Side-chain swaps in a nanobody against a Eubacteriales response regulator

The target, a response regulator from Eubacteriales: MWNVIICDGDEPEREQLMGFVRQYFEEKKKDAQIAGCMDWPELEGMVKQSLPDVVIVAQNSVDGLNTITSARLLSRKIIWFSDLDFGVQAYRLCVPYFSTKPVTYQKMEQALTRFFEVSPWLGKT

The starting binder, a nanobody (VHH) of 115 residues: QLQLVESGGGLVQAGGSMRLSCAASRNVINNFVGWHRQAPGKQRELVAKILGSYTRYADSVKGRFTISRDNTKNTVYLQMNSLKVEDTAVYYCAASLIYSEPYYWGQGTQVTVSS

In silico complex, binder last:
Amino acid sequence: MWNVIICDGDEPEREQLMGFVRQYFEEKKKDAQIAGCMDWPELEGMVKQSLPDVVIVAQNSVDGLNTITSARLLSRKIIWFSDLDFGVQAYRLCVPYFSTKPVTYQKMEQALTRFFEVSPWLGKT
Amino acid sequence: QLQLVESGGGLVQAGGSMRLSCAASRNVINNFVGWHRQAPGKQRELVAKILGSYTRYADSVKGRFTISRDNTKNTVYLQMNSLKVEDTAVYYCAASLIYSEPYYWGQGTQVTVSS
């Protein structure tokens, strides 16, 4: 069972990303629980109650950078999508996956597959 | 099985105050607990929710309503101040786990705001 939280203040985009994640796990024939939130205060509350397996941050601009900086202290399994090229920041913060928007299913698949390689039980059981 | 019982609804004049209570049959400290409302002919909407110290409010009630809880009594409250006629609705308490839609609903309590 994978637990995934997606943090994105843009509701239509958040729903789309949740759909990509749902599709990914359905195609892998694995169970997942997916939750959404809009900002860091909500994400922090959720993570403190139950640590997820993956956090996806897709807030734009500085809001995303600020959330990543804080969330990195709570989890290392972070996927970051941004409207700005924060590649250098992602490298310096040791963020496992960073890409620019638009987020396609292919980008989401690549990001999630990275965590399959780290957690062989998800991909093989 | 979790049960939620709402109380405190009734008739109040515009500008007045009212406090709703949601008593849970067991500890809900690790649940989102929220208040939703449904006015006649409208869709049910989130009014407020709480998880730990995190709270969120619908824009239409910010500054007027306060959600809080007493974990020793397994009870969540909605303090409603400066009530308006448009706040008239059936108010429902709901609880859910973080990764689920609200799973448990109360029966609802009617709030009627008269001019």

The site on the target combined helical residues (Arg22, Pro41, Glu42, Gly45, Met46, Gln49), strand residues (Asn3, Val4, Ile5, Gln33, Ile34, Ala35) and loop residues (Met38, Asp39, Ser50, Pro52). Binding was never measured; every structure and outcome here came from computational prediction. Each mutant was built from the best design so far and compared with it. Residues are numbered sequentially along each chain, not by an antibody scheme.

1. Against the target, Y54F in CDR2 made for a far better predicted binder. The starting design could not be placed reliably on the target, whereas this mutant settled with Phe54 against the target's Pro41 and Glu42. The swap removed only a hydroxyl, so a plain ring probably suited the proline and the glutamate's carbon stem better. Y54F was carried forward.

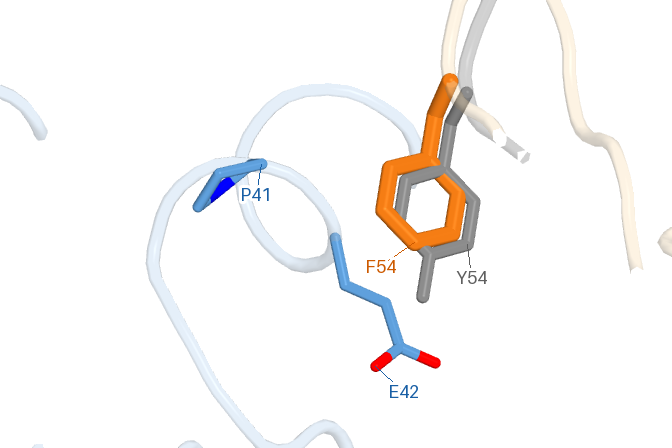
Y54F beside target Pro41 and Glu42, with the old side chain gray, the new one orange and the target's residues blue. In every panel, a dashed line is a polar contact in that particular model; a bond that most other predictions lack is treated as absent in the text.

2. Set against the best design so far, F32L/L51V/R56F was predicted to bind far more weakly. Phe32 in CDR1 and Leu51 in CDR2 had rested on target Met46, with Leu51 also reaching target Gln49. Arg56 in CDR2 had lain against target Met38 and formed salt bridges with Asp39 and Glu42 nearby. The mutant had no reliable placement, plausibly because it both shrank hydrophobic side chains and lost a complementary charge.

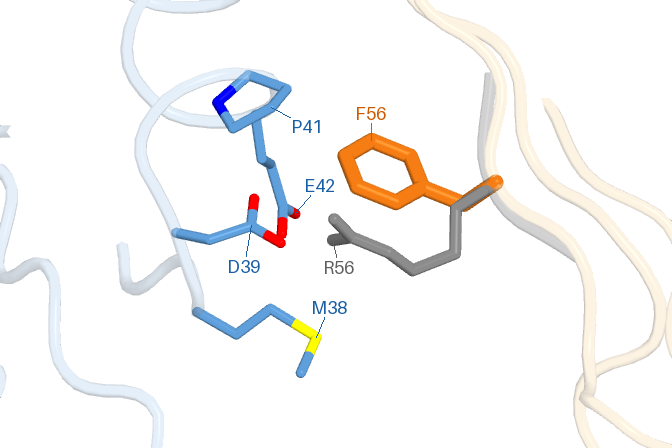
R56F laid onto the earlier design's pose, with target Met38, Asp39, Pro41 and Glu42.

3. The P102R/Y103T mutant probably bound the target better, according to the prediction. Neither CDR3 position made steady contact before or after, but the binder's neighbouring Glu101 gained a salt bridge with target Arg22. The swaps may therefore have acted indirectly, by changing how the loop sat. Both were kept.

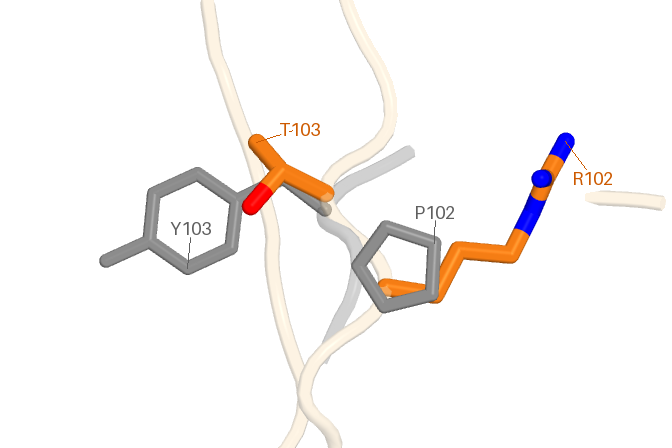
P102R/Y103T, with no target residue close enough to be drawn.

4. Predicted binding after I29T/R56F/I98L was far worse than that of the best design so far. Ile29 in CDR1 had only grazed target Gln49, Ile98 in CDR3 had leaned on target Met46, and Arg56 had paired with target Asp39 and Glu42. No convincing complex remained. R56F was shared with mutant 2, making the lost charge a suspect, although neither mutant isolated it.

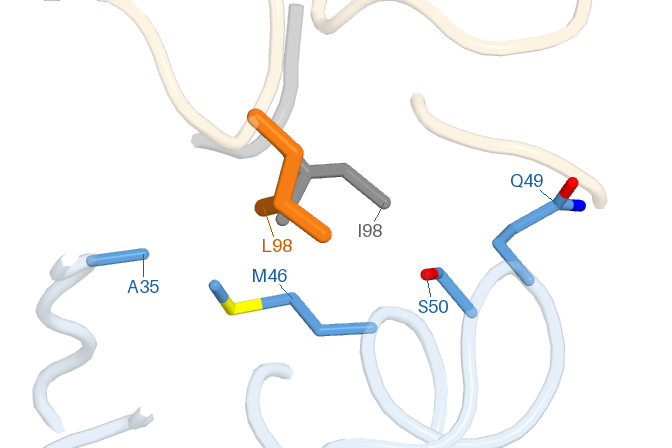
I98L laid onto the earlier design's pose, with target Ala35, Met46, Gln49 and Ser50.

5. Introducing F54W/Y99R/E101D was predicted to lower binding sharply. Tyr99 in CDR3 had covered the target's strand residues Asn3, Ile5, Gln33 and Ala35, and arginine put a charge in place of its ring. Tryptophan added bulk opposite target Pro41, while aspartate shortened the side chain that had reached target Arg22. Any of these could explain why the model no longer found a dependable binding mode.

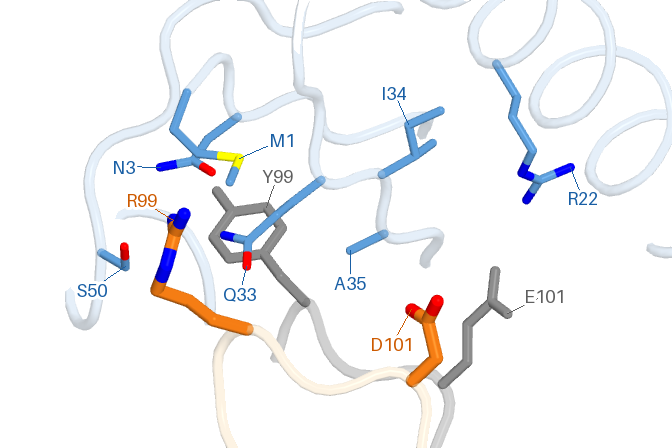
Y99R/E101D laid onto the earlier design's pose, with target Met1, Asn3, Arg22, Gln33, Ile34, Ala35 and Ser50.

6. N30H/F54L/Y99S made for a much poorer binder in the model. Asn30 in CDR1 had merely brushed target Gln49, but Phe54 and Tyr99 had laid aromatic rings on the target's helix and strands, respectively. The mutant's position became uncertain, perhaps because leucine and serine could not replace those broad, flat surfaces.

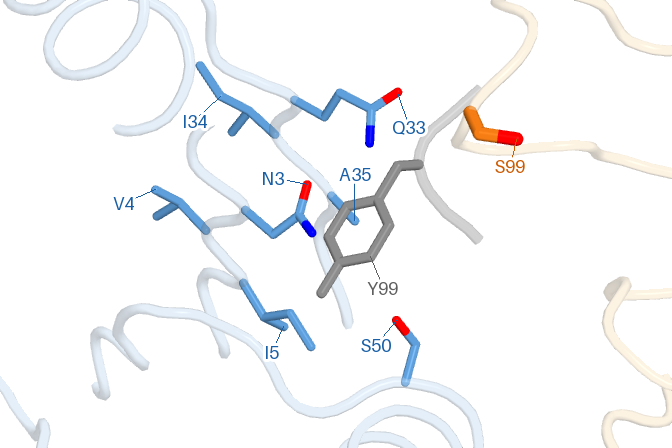
Y99S laid onto the earlier design's pose, with target Asn3, Val4, Ile5, Gln33, Ile34, Ala35 and Ser50.

7. Compared with the best design so far, F32K/L51M/Y99T was expected to bind far more weakly. Phe32 had contacted target Glu42 and Met46, Leu51 target Met46 and Gln49, and Tyr99 the target's strands. No trustworthy arrangement survived. Placing a charge beside the target's methionine while trading a large ring for threonine probably undermined packing in both regions.

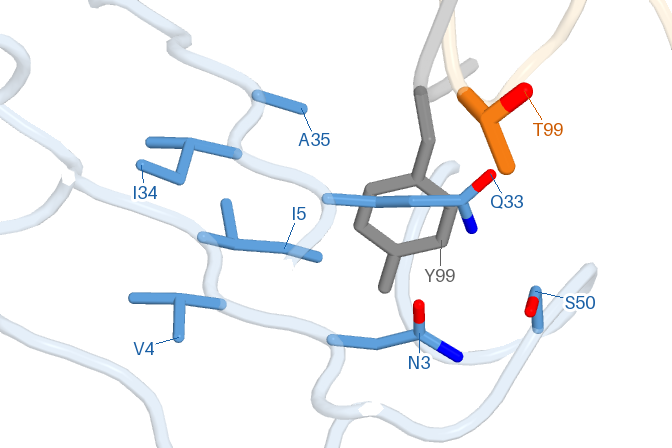
Y99T overlaid on the earlier design's pose, with target Asn3, Val4, Ile5, Gln33, Ile34, Ala35 and Ser50.

8. The F54Y/Y99S mutant probably bound far worse, going by the model. It restored the starting hydroxyl opposite target Pro41 and Glu42 and removed the ring that had covered the target's strands. Like the starting design, it could not be placed with confidence. Since tyrosine at 54 had already been disfavored, the cost of Ser99 alone remained unknown.

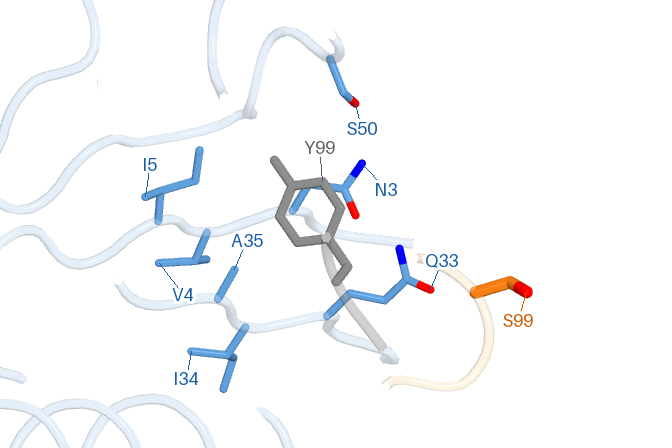
Y99S superimposed on the earlier design's pose, with target Asn3, Val4, Ile5, Gln33, Ile34, Ala35 and Ser50.

9. Computed binding after V28I/L97G/T103R was better than that of the best design so far. Position 28 in CDR1 and positions 97 and 103 in CDR3 had no lasting contact with the target in either design, so the contacts did not explain the gain. An effect on loop shape was one possibility. All three swaps were carried forward.

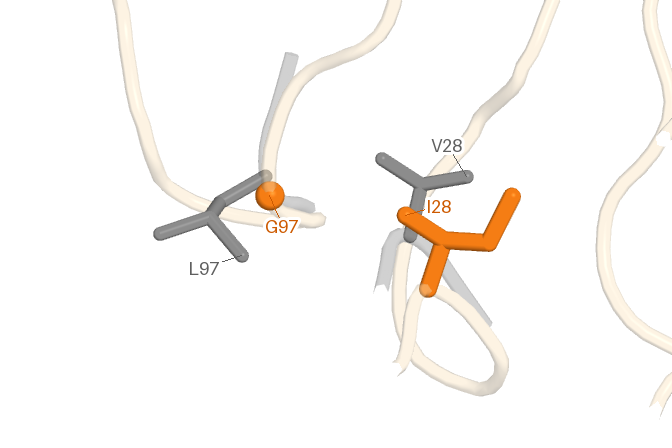
V28I/L97G, with no target residue near enough to be drawn.

10. Introducing I29L left predicted binding about where it was. Isoleucine and leucine each just brushed target Gln49, and rearranging a hydrophobic side chain at so light a contact apparently mattered little. Ile29 stayed.

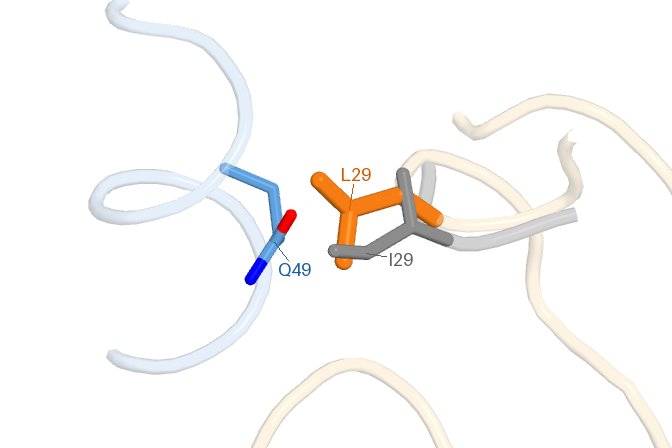
I29L beside target Gln49.

11. Against the target, F54N made for a far worse predicted binder. Asn54 formed a hydrogen bond to the backbone of target Pro41 and sat against target Gly45, but the ring's packing on Pro41 and Glu42 was gone. A polar group must give up bonds to water to make such a contact, which may be why it did not repay the lost nonpolar surface. Phe54 was retained.

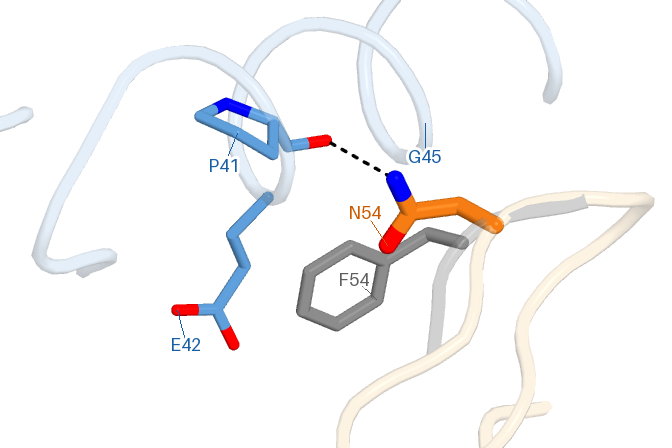
F54N beside target Pro41, Glu42 and Gly45.

12. Next to the best design so far, the G52L mutant was predicted to bind more weakly. Gly52 in CDR2 had scarcely reached target Gln49, whereas leucine pressed against both Lys48 and Gln49 of the target. The binder's Asn30 also gained contact with Gln49, but its Leu51 lost it. The added bulk seemed to disturb an existing fit, and glycine stayed.

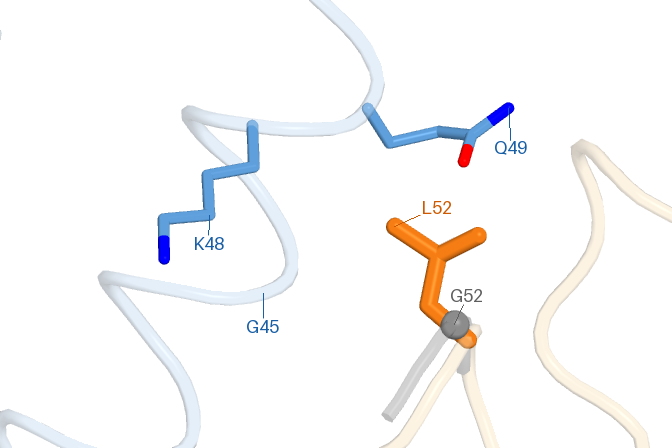
G52L beside target Gly45, Lys48 and Gln49.

13. The F54S/I98V mutant probably bound much worse, by the model's estimate. Phe54 had covered target Pro41 and Glu42, and Ile98 had nestled against target Met46 and Gln49. With both side chains shortened, no clear placement emerged. The loss of the ring echoed F54N, though valine may have added to the damage.

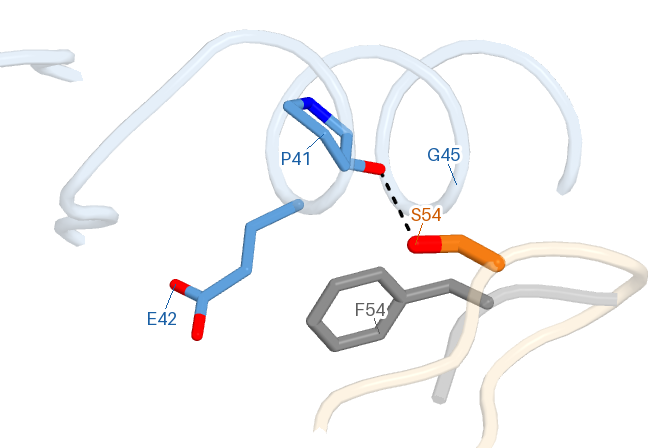
F54S with target Pro41, Glu42 and Gly45.

14. Modelled binding after K49Y/L51P/R56L fell far below that of the best design so far. In CDR2, the binder's Lys49 had formed a salt bridge with target Glu42, and its Arg56 with target Asp39 and Glu42. Both charges vanished, while proline, which constrains the backbone, replaced the leucine lying on target Met46 and Gln49. Together these changes plausibly accounted for the absence of a well-defined complex.

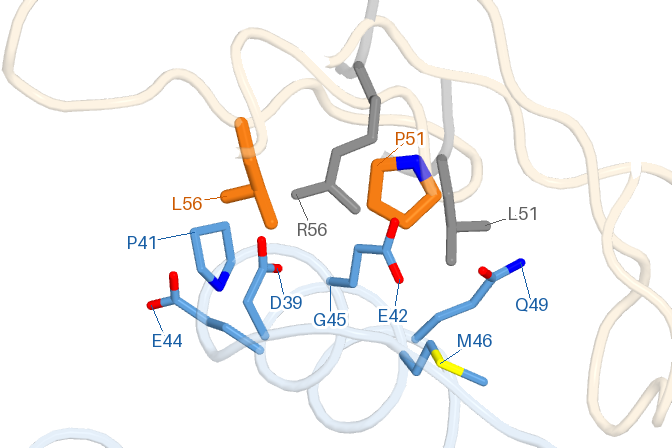
L51P/R56L with target Asp39, Pro41, Glu42, Glu44, Gly45, Met46 and Gln49.

15. Introducing I28V left expected binding essentially intact. Neither residue engaged the target steadily. Because this reversed one swap from mutant 9, that earlier gain more likely came from L97G, T103R or both. Ile28 remained in place.

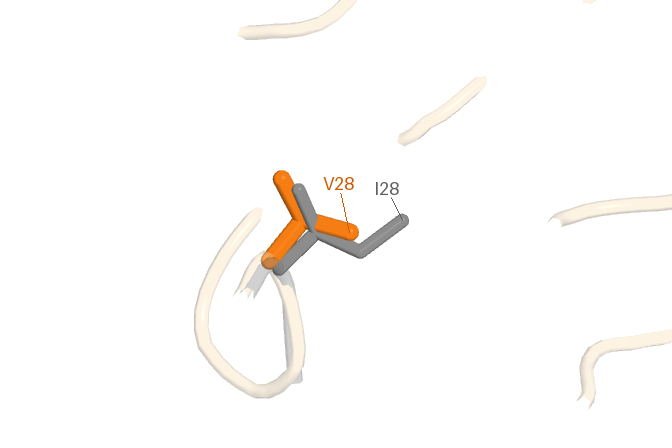
I28V, with no target residue close enough to appear.

16. Y99W made for a roughly unchanged binder in the prediction. Trp99 kept the contacts with target Asn3, Ile5, Gln33 and Ala35, lost Ile34, and added Val4, Pro52 and Ser50, the last with a hydrogen bond. The strand surface seemed to have room for a larger ring, but the wider reach brought no clear benefit. Tyr99 stayed.

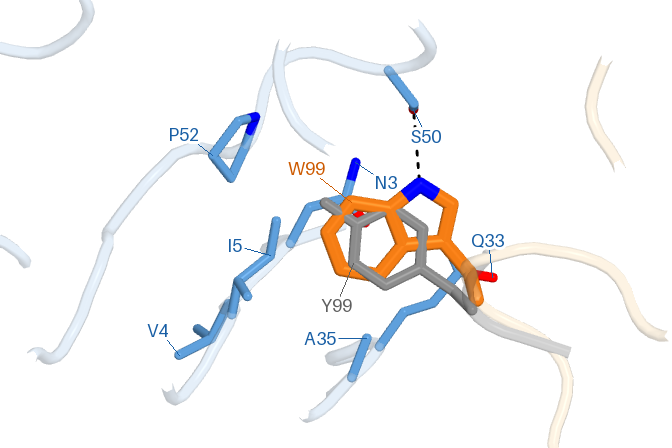
Y99W among target Asn3, Val4, Ile5, Gln33, Ala35, Ser50 and Pro52.

17. Relative to the best design so far, F54Y/Y99F was computed to bind more weakly. Tyr54 still lay on target Pro41 and Glu42, and Phe99 kept most of the strand contacts, exchanging target Ile34 for Pro52. The decline agreed with the earlier preference for phenylalanine at 54, though Y99F was not tested alone. It was milder than with F54Y/Y99S, hinting that a ring at 99 helped, but those mutants had different parents.

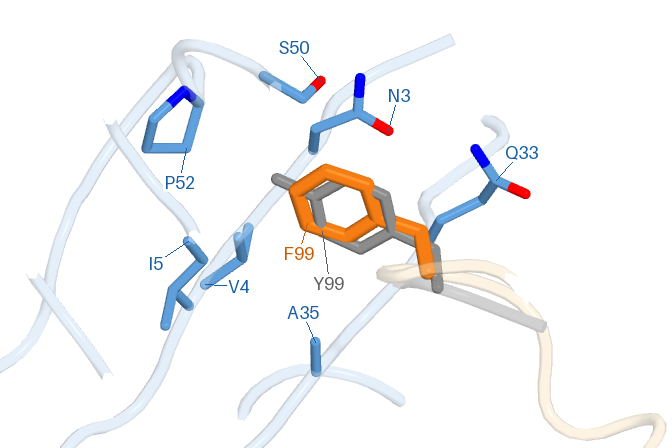
Y99F among target Asn3, Val4, Ile5, Gln33, Ala35, Ser50 and Pro52.

18. The F54L/R56G mutant probably bound far worse, as modelled. Leucine offered target Pro41 and Glu42 a smaller surface than phenylalanine had. Glycine left no side chain to rest on target Met38 or pair with target Asp39 and Glu42. The binder had no settled position, presumably because adjacent CDR2 contacts were weakened together.

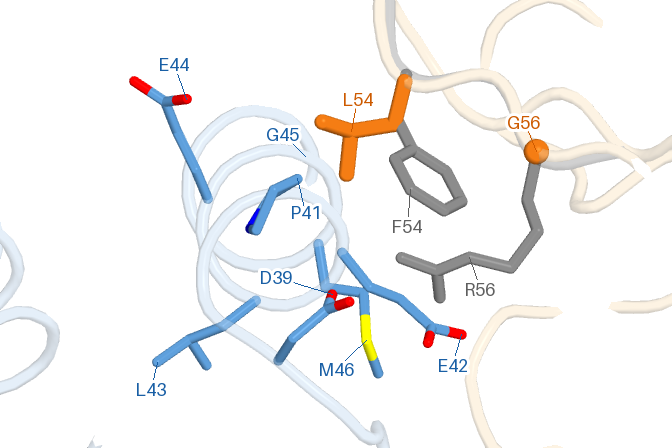
F54L/R56G laid onto the earlier design's pose, with target Asp39 and Pro41 through Met46.

19. Predicted binding after I98Y/E101D was much worse than that of the best design so far. Tyr98 met target Met46 and Gln49 as isoleucine had, and Asp101 lost what had by then become only a glancing contact with target Arg22. These small contact changes did not explain so large a drop. Tyrosine may have fitted poorly, but its effect could not be separated from that of aspartate.

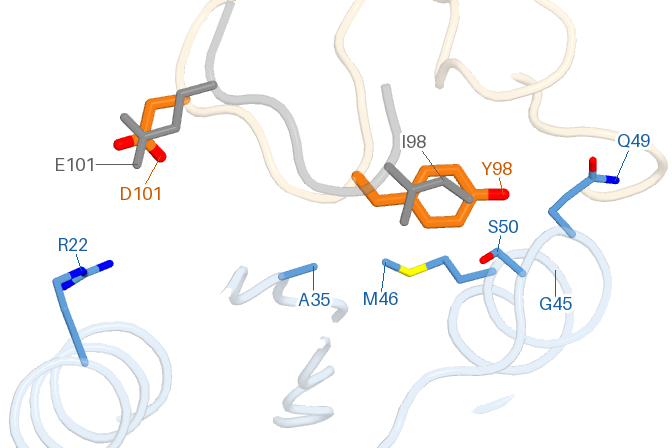
I98Y/E101D with target Arg22, Ala35, Gly45, Met46, Gln49 and Ser50.

The best design overall was mutant 9, which differed from the start by V28I/Y54F/L97G/P102R/Y103R. It had a confidently modelled interface and was predicted to bind far better than the starting nanobody.

Its sequence: QLQLVESGGGLVQAGGSMRLSCAASRNIINNFVGWHRQAPGKQRELVAKILGSFTRYADSVKGRFTISRDNTKNTVYLQMNSLKVEDTAVYYCAASGIYSERRYWGQGTQVTVSS

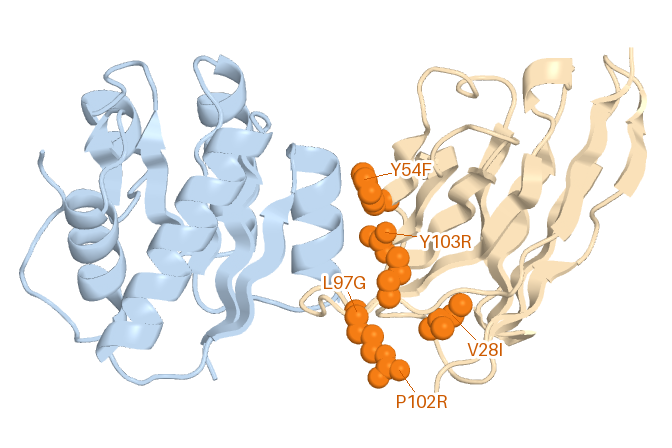
The whole final complex, with the target pale blue, the binder pale orange and the side chains that differ from the start as orange spheres.

Against this target, the predictions favored nonpolar packing on the helix and strands, with positive charge facing the acidic residues. The clearest preference was for phenylalanine at binder position 54, over target Pro41 and Glu42, where it far outdid both tyrosine and asparagine in single swaps. At binder position 99, over the target's strands, they favored an aromatic ring, with tyrosine and tryptophan about equal.

The binder's hydrophobic Phe32, Leu51 and Ile98 gathered around target Met46, while its Lys49 and Arg56 paired with target Glu42, and Arg56 also with target Asp39. The predictions favored keeping all of these, although each was changed only alongside other swaps. Beyond the direct contacts, they favored the CDR3 that carried Gly97, Arg102 and Arg103, and tolerated conservative swaps at binder positions 28 and 29. They argued against a polar side chain at 54, leucine's bulk at 52, and combinations that removed the ring at 99, stripped the CDR2 charges or reshaped the side chains around target Met46.